The target is a lytic transglycosylase domain-containing protein from Gammaproteobacteria.

Target sequence: MFDVAPYIECINDVHSTTLQSVIRNESGGNPLAINVNIIKGKPRPKYRQPKSRKQAIALAKRYIALGHSVDLGLTQVNSRNLPHYRVSIADMFDPCTNIKVGSTILYEAYQRALKVDSDKQSALLKALSIYNTGNMRYGFKNGYVRKYTHGKRNYHKTSHSINYAQTTIDIGDLYDTP

Starting binder sequence: NAAIDFLMELANDPEFLREFLEQLGDGDEGFDELERLFDSAKPQLTPEEQRKVREMFERARRLRERLRRR

The two are predicted to dock like this:
Amino acid sequence: MFDVAPYIECINDVHSTTLQSVIRNESGGNPLAINVNIIKGKPRPKYRQPKSRKQAIALAKRYIALGHSVDLGLTQVNSRNLPHYRVSIADMFDPCTNIKVGSTILYEAYQRALKVDSDKQSALLKALSIYNTGNMRYGFKNGYVRKYTHGKRNYHKTSHSINYAQTTIDIGDLYDTP
Amino acid sequence: NAAIDFLMELANDPEFLREFLEQLGDGDEGFDELERLFDSAKPQLTPEEQRKVREMFERARRLRERLRRR
């Protein structure tokens, strides 16, 4: 399975264990992962997963040219985000750059969630919902957030919860600020 | 314009064309989609660009025959 440890310097402002969970849930650790999003009223795209970076770039460009958005690489960054972060499709298949962009998106979602929820754990769950859907609630309804809270079977009466230390967003390298 | 950029990259870069065709595989549907993309993009292409894309389609047909699995 993919290990974020060599890429800690690529992570922006989120805890490495949180990002490891995002990578596992989004791509299974595949740096070449592509998901082509459906266009309403058009057939579901059928394609093979790429076996090289060059194939991944070609597949992504094909479906973007056809009008689809695509989710790219380790953290499944959506192609519509690329202009805002000033990165290319090819950049998303570089593990470090993908992690940088994906962690930045999640951190920004966490800051938005904190504006309405001061509980750090609850805000992180809302941030994950935003990460998946753009909406603080829809990721709870579609089962996405449960991937982070119900990775283990509920064999006991107690409800599942995310381990706080593993899901706390860390504002790393910000020592220089109060 | 992502469609124009994609068509021109295929037309100008033989390695990219080969990678695209290898990802596409043996099916005709992807190639038909590419032809429809060209048809819809034509009004926005110069005559020179249109000629380059047509030459790319000729190269693509020859490469697809070499890449077929039988």

All structures and binding effects described here are computed predictions, not measurements.

## Design 1: E19K

E19K reverses the charge of a glutamate in binder helix 2 that packs against target K54. The variant's predicted affinity falls below that of the starting design, which remains the reference. No reliable binding pose emerges. A likely reason is that the edit replaces an attraction to K54 with repulsion between lysines.

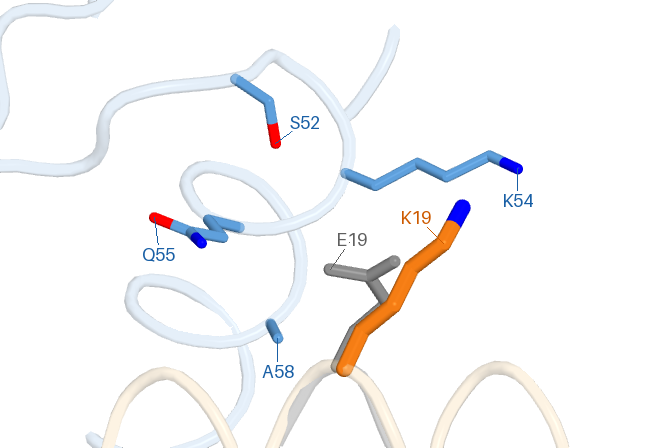
E19K overlaid on the reference pose near target S52, K54, Q55 and A58, with the old side chain gray, the new one orange and target residues blue. Dashes in these pictures mark polar contacts in a single prediction; a bond that most other predictions lack is treated as absent in the text.

## Design 2: E33N

E33, in binder helix 3, forms a salt bridge with target R62 and packs against target L66. The binder with E33N is predicted to underperform the reference, and the edit is dropped. Its placement on the target is uncertain. Asparagine is neutral and shorter than glutamate, so it cannot keep the salt bridge and may not reach L66.

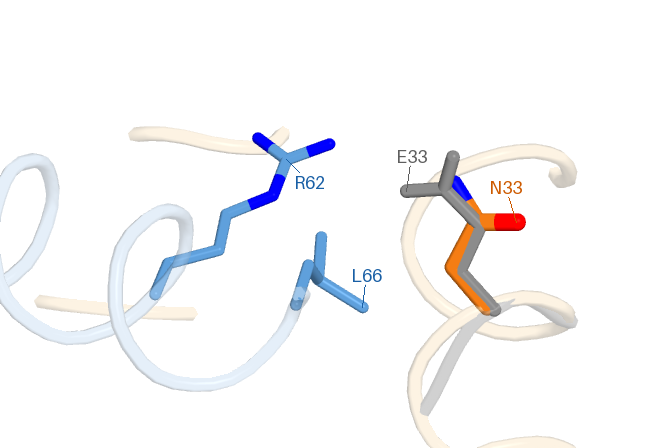
E33N overlaid on the reference pose beside target R62 and L66.

## Design 3: L37Y

L37Y enlarges a helix 3 side chain that rests on target A65. Following this edit, the binder is expected to bind less tightly, so leucine stays. The variant has no well-defined pose. Alanine lets a neighboring helix approach closely, and a rigid tyrosine ring may be too bulky for that spacing.

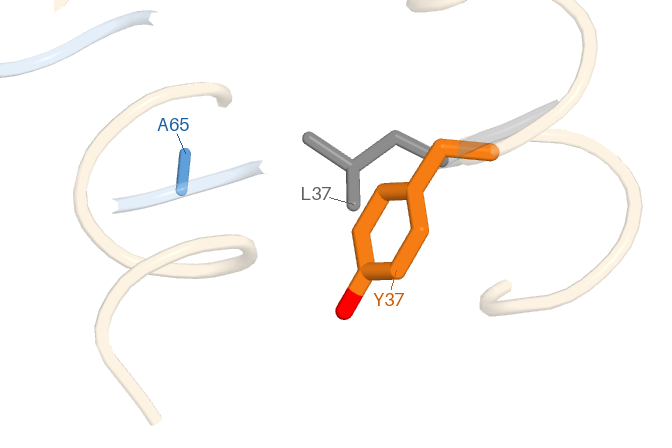
L37Y next to target A65.

## Design 4: Q23M

Q23, in binder helix 2, hydrogen-bonds to the backbone of target R48 and packs against target L59. The Q23M variant's predicted affinity rises above that of the reference, and it becomes the new reference.

M23 gives up the hydrogen bond and lies against target R48, P50 and Q55. In binder helix 1, A2 stops packing on target I64 and E9 on target K61. The flexible, nonpolar methionine probably fits the proline ring and the aliphatic parts of R48 and Q55 well enough to outweigh these losses.

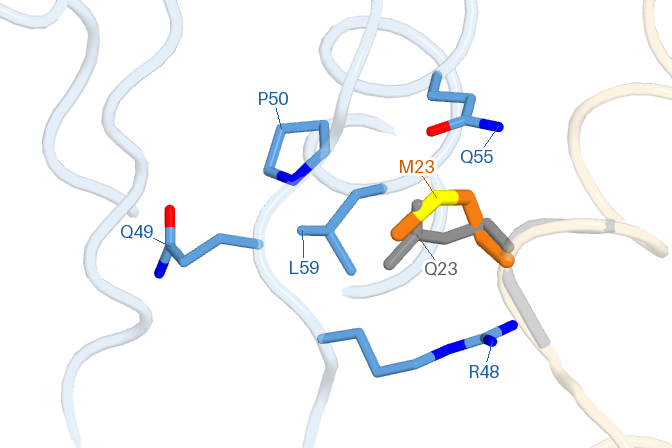
Q23M among target R48, Q49, P50, Q55 and L59.

## Design 5: F20Y

F20Y adds a hydroxyl to a helix 2 ring that packs against target R62. The edited binder is predicted to bind more weakly than the reference and is set aside. It cannot be placed with confidence. The hydroxyl may crowd its neighbors or become buried without a hydrogen-bond partner.

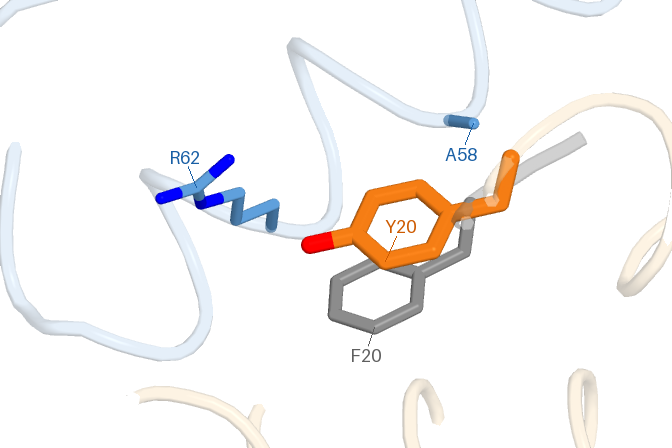
F20Y beside target A58 and R62.

## Design 6: E22D

E22, in binder helix 2, hydrogen-bonds through its backbone to target R48. Following E22D, the binder is expected to bind far less tightly, and glutamate is retained. No dependable pose is found. The contacts do not explain so large a loss, since the charge and backbone atoms are preserved, although aspartate's lower helix propensity could contribute.

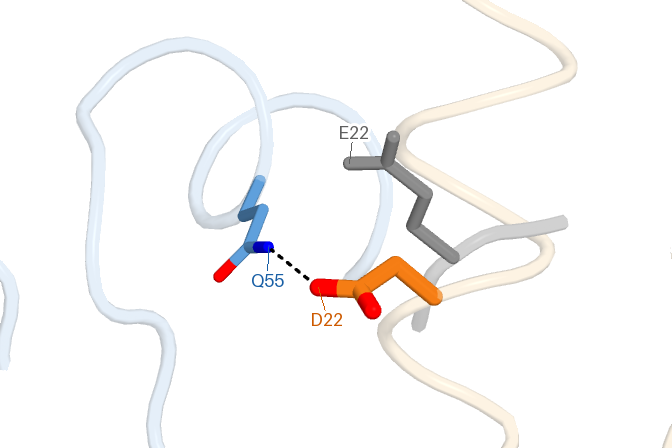
E22D near target Q55.

## Design 7: A2F

A2F places a large ring at the start of binder helix 1, where alanine only grazes target I64 and A65. Predicted affinity sinks far below that of the reference, which is unchanged. The binding mode is unresolved. Despite the hydrophobic surface nearby, there may be too little room for phenylalanine.

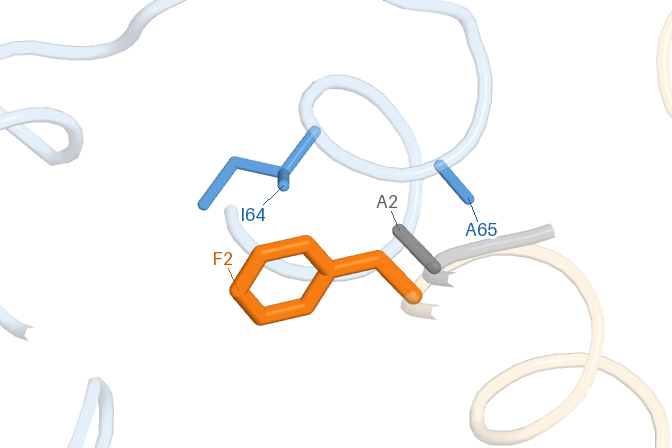
A2F beside target I64 and A65.

## Design 8: E9P and F16I

E9, in binder helix 1, forms a salt bridge with target K61, while F16, in helix 2, packs against target A58 and K61. The binder with E9P and F16I is predicted to underperform the reference by a wide margin, and the pair is discarded.

No reliable pose is obtained, and this design cannot separate the edits. E9P is the more plausible cause, because proline both removes the charge that pairs with K61 and interrupts helical hydrogen bonding.

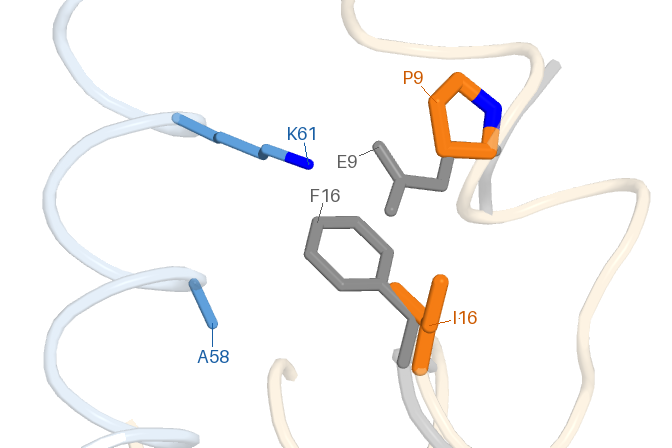
E9P and F16I overlaid on the reference pose near target A58 and K61.

## Design 9: G25Q

G25 lies in the binder loop after helix 2 and makes only marginal contact with target R48. Following G25Q, the binder is expected to bind more tightly, and this design becomes the reference, carrying M23 and Q25.

Q25 packs against R48, and binder D28, in the same loop, gains a salt bridge with target R62. Glutamine supplies contact surface that glycine lacks and may also restrain the loop in a shape that presents D28 to R62.

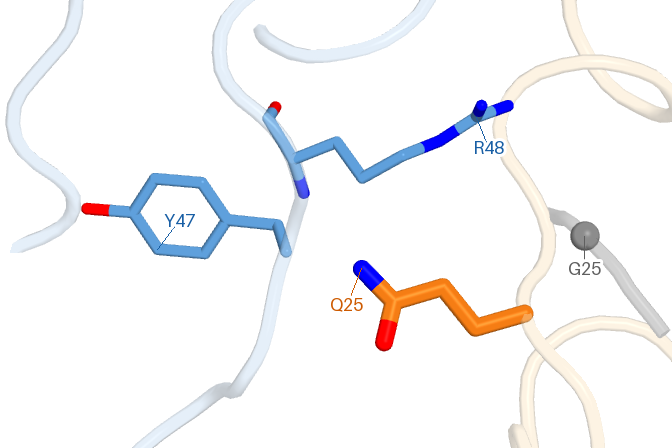
G25Q beside target Y47 and R48.

## Design 10: M23Y

In the current reference, binder M23 packs against target R48, P50, Q55 and L59. The M23Y variant's predicted affinity drops below that of the reference, so methionine is kept at this step.

Y23 hydrogen-bonds to R48 through its own backbone and to the R48 backbone through its side chain. It packs on R48, Q55 and L59, but not P50. Binder F20 gains contact with target A58, while binder F16 loses target K61 and binder E22 loses its hydrogen bond to R48. Tyrosine seems well suited locally, but it may shift helix 2 in a way that the other interface residues accommodate poorly.

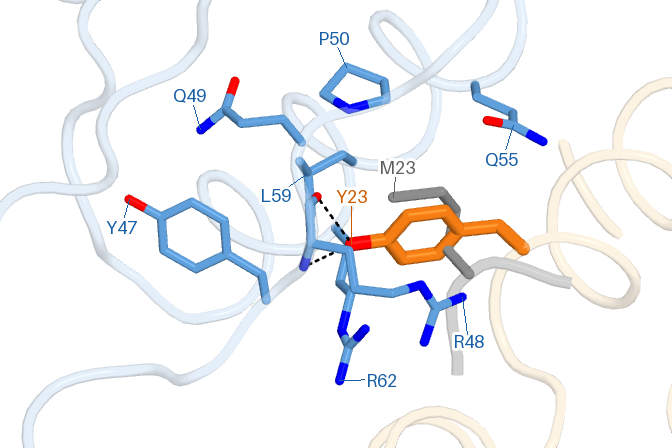
M23Y among target residues including R48, P50, Q55 and L59.

## Design 11: Q25G and D39N

Q25G restores glycine at the binder loop position that packs on target R48, and D39N neutralizes a helix 3 residue with no persistent target contact. The binder with both edits is predicted to underperform the reference, and neither is kept.

G25 only brushes R48, the salt bridge from binder D28 to target R62 disappears, and N39 makes no lasting contact either. This mirrors design 9 and points to the loss of Q25, though a contribution from D39N cannot be excluded.

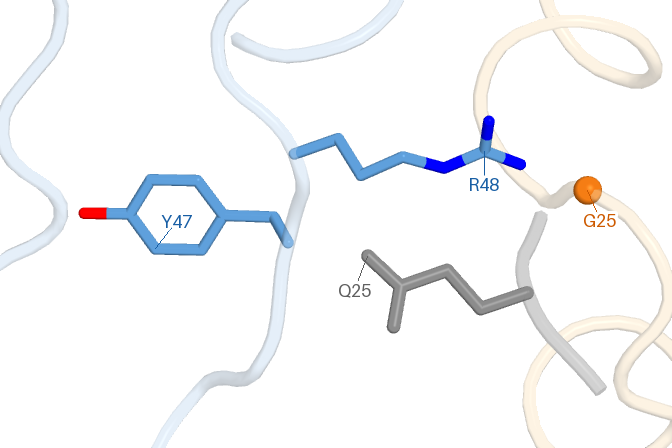
Q25G beside target Y47 and R48.

## Design 12: F16Y and F20N

In binder helix 2, F16 now packs against target I57, A58 and K61, and F20 against target R62. Following F16Y and F20N, the binder is expected to bind much less tightly, and the reference stands. The pose is uncertain. Both edits put polar groups where nonpolar rings met the target helix, which probably makes burial costly, but their separate effects are unresolved here.

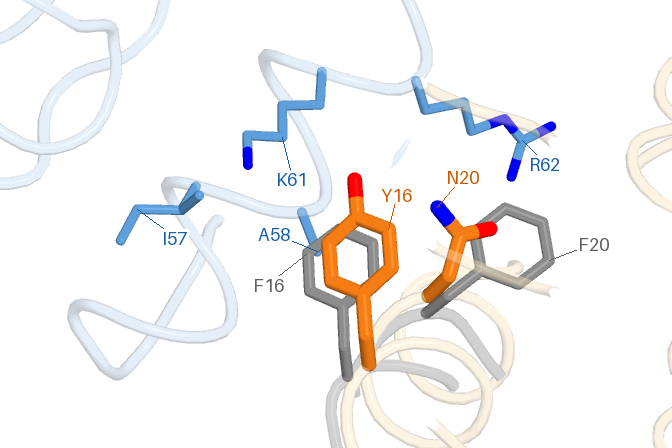
F16Y and F20N facing target I57, A58, K61 and R62.

## Design 13: F16I and M23Y

F16I replaces the binder ring that contacts target I57, A58 and K61, and M23Y replaces the methionine on target R48, P50, Q55 and L59. The variant's predicted affinity rises far above that of the reference. It becomes the new reference, carrying I16, Y23 and Q25.

I16 packs against target K54 and I57. Y23 makes the same hydrogen bonds and packing contacts as in design 10, and binder E22 again loses its bond to R48. In binder helix 1, D5 gains packing and a salt bridge with target K61, and F6 gains contact with target A58.

Design 10 differs from this one only at position 16, so F16I accounts for the large gain when Y23 is present. The smaller isoleucine probably lets helix 1 settle against the target while tyrosine engages R48. Whether F16I would help alone is untested.

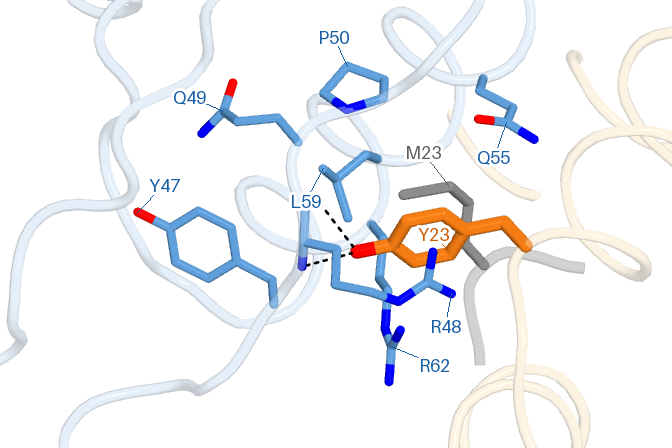
M23Y among target residues including Y47, R48, Q55, L59 and R62.

## Design 14: D28Y

D28Y replaces the binder loop aspartate that forms a salt bridge with target R62. The edited binder is predicted to fall well short of the reference, so aspartate stays. No trustworthy pose results. Tyrosine can stack on arginine, but here the lost charge and added bulk probably outweigh any such contact.

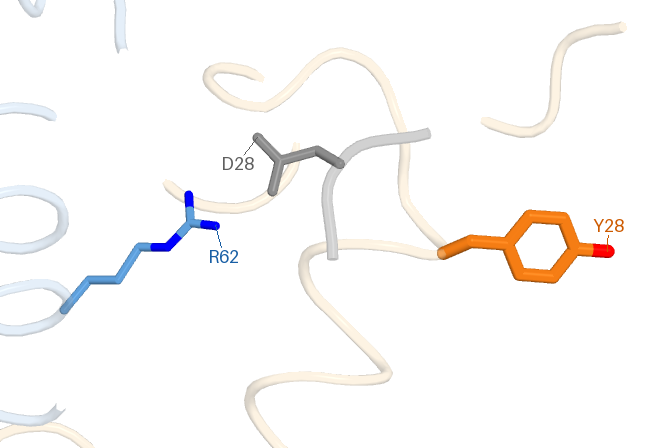
D28Y overlaid on the reference pose beside target R62.

## Design 15: F20N

Binder F20 now packs against both A58 and R62 of the target. Following F20N, the binder is expected to bind far less tightly, and the edit is dropped. The complex has no well-defined arrangement. A small, polar asparagine probably cannot cover A58 and the aliphatic stem of R62, which suggests that this edit also contributed to the loss in design 12.

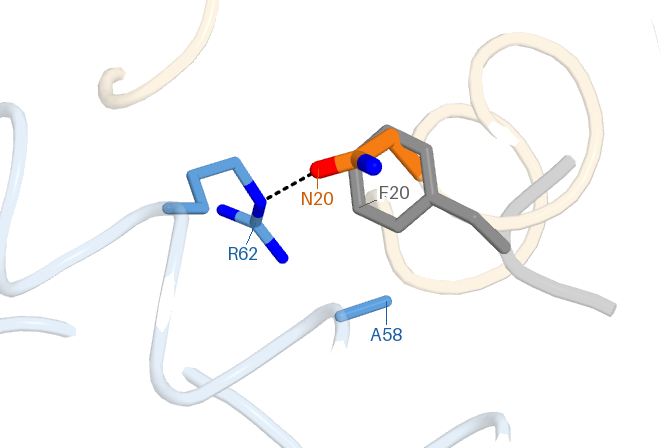
F20N beside target A58 and R62.

## Design 16: F20L and Y23F

F20L replaces the binder ring on target A58 and R62. Y23F removes the hydroxyl from the tyrosine that hydrogen-bonds to target R48 and packs on R48, Q55 and L59. Predicted affinity falls far below that of the reference, and neither edit is carried forward.

L20 packs on target L59 and R62 but leaves A58. F23 packs on target P50 and Q55 and hydrogen-bonds to R48 only backbone to backbone. Binder E15 gains a salt bridge with target K54, and binder L24 and D26 gain packing and a salt bridge, respectively, with R62. In helix 1, however, A2 loses target I64 and D5 loses target K61. The binder appears to shift at the expense of helix 1, and the new contacts do not compensate. Either edit, or both, could be responsible.

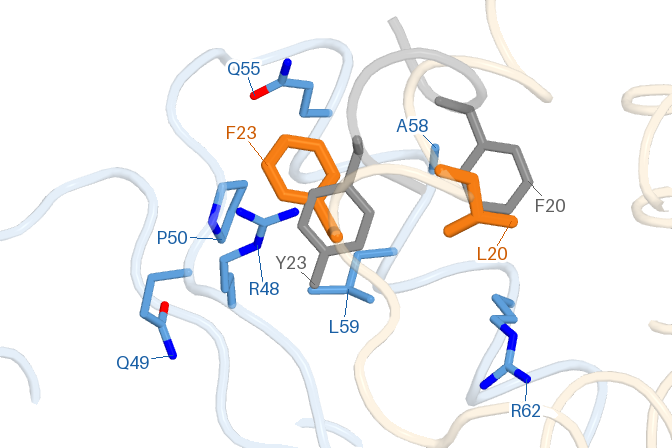
F20L and Y23F among target residues including R48, P50, Q55, A58, L59 and R62.

## Design 17: E19T and Y23W

Binder E19 hydrogen-bonds to target S52 and packs against target K54 and Q55, while binder Y23 holds target R48 and packs on Q55 and L59. The binder with E19T and Y23W is predicted to underperform the reference greatly, and the pair is discarded.

No reliable pose is found. Threonine lacks glutamate's reach and charge, and tryptophan is bulkier than tyrosine and lacks its hydroxyl. Either change could explain the result.

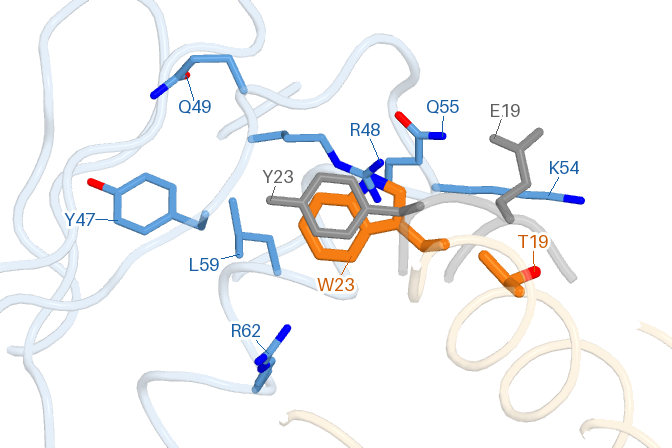
E19T and Y23W near target residues including R48, K54, Q55 and L59.

## Final design and target preferences

Design 13 is the best overall. It differs from the start by F16I, Q23Y and G25Q, has a confidently modelled interface, and is predicted to bind far more tightly.

Final binder sequence: NAAIDFLMELANDPEILREFLEYLQDGDEGFDELERLFDSAKPQLTPEEQRKVREMFERARRLRERLRRR

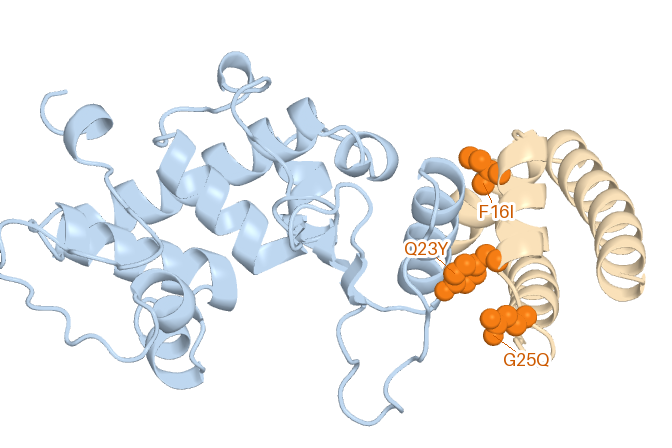
The final complex, with the target pale blue, the binder pale orange and side chains that differ from the start shown as orange spheres.

The predictions favor a binder that lays nonpolar side chains along the target helix from K54 to L66 and surrounds them with acidic residues. Binder F6, I16 and F20 form the center, covering target I57, A58, A65 and the stems of K54, K61 and R62. Phenylalanine is preferred at position 20 over every replacement tried. Among the acidic binder residues, D5 and E9 pair with target K61, D28 and E33 with R62, and D13 with K54, while E19 lies against K54 and hydrogen-bonds to S52.

At the target's R48 loop, the predictions favor glutamine over glycine at binder position 25. The preference at position 23 depends on position 16: methionine does better alongside F16, but tyrosine with I16 is the best combination tried.

The predictions disfavor removing or reversing the charges that face K54 and R62, placing polar groups at position 20, adding aromatic bulk at positions 2 and 37, and shortening E22 to aspartate. Proline in helix 1 and phenylalanine or tryptophan at position 23 also look unfavorable, although each was tested only alongside another edit.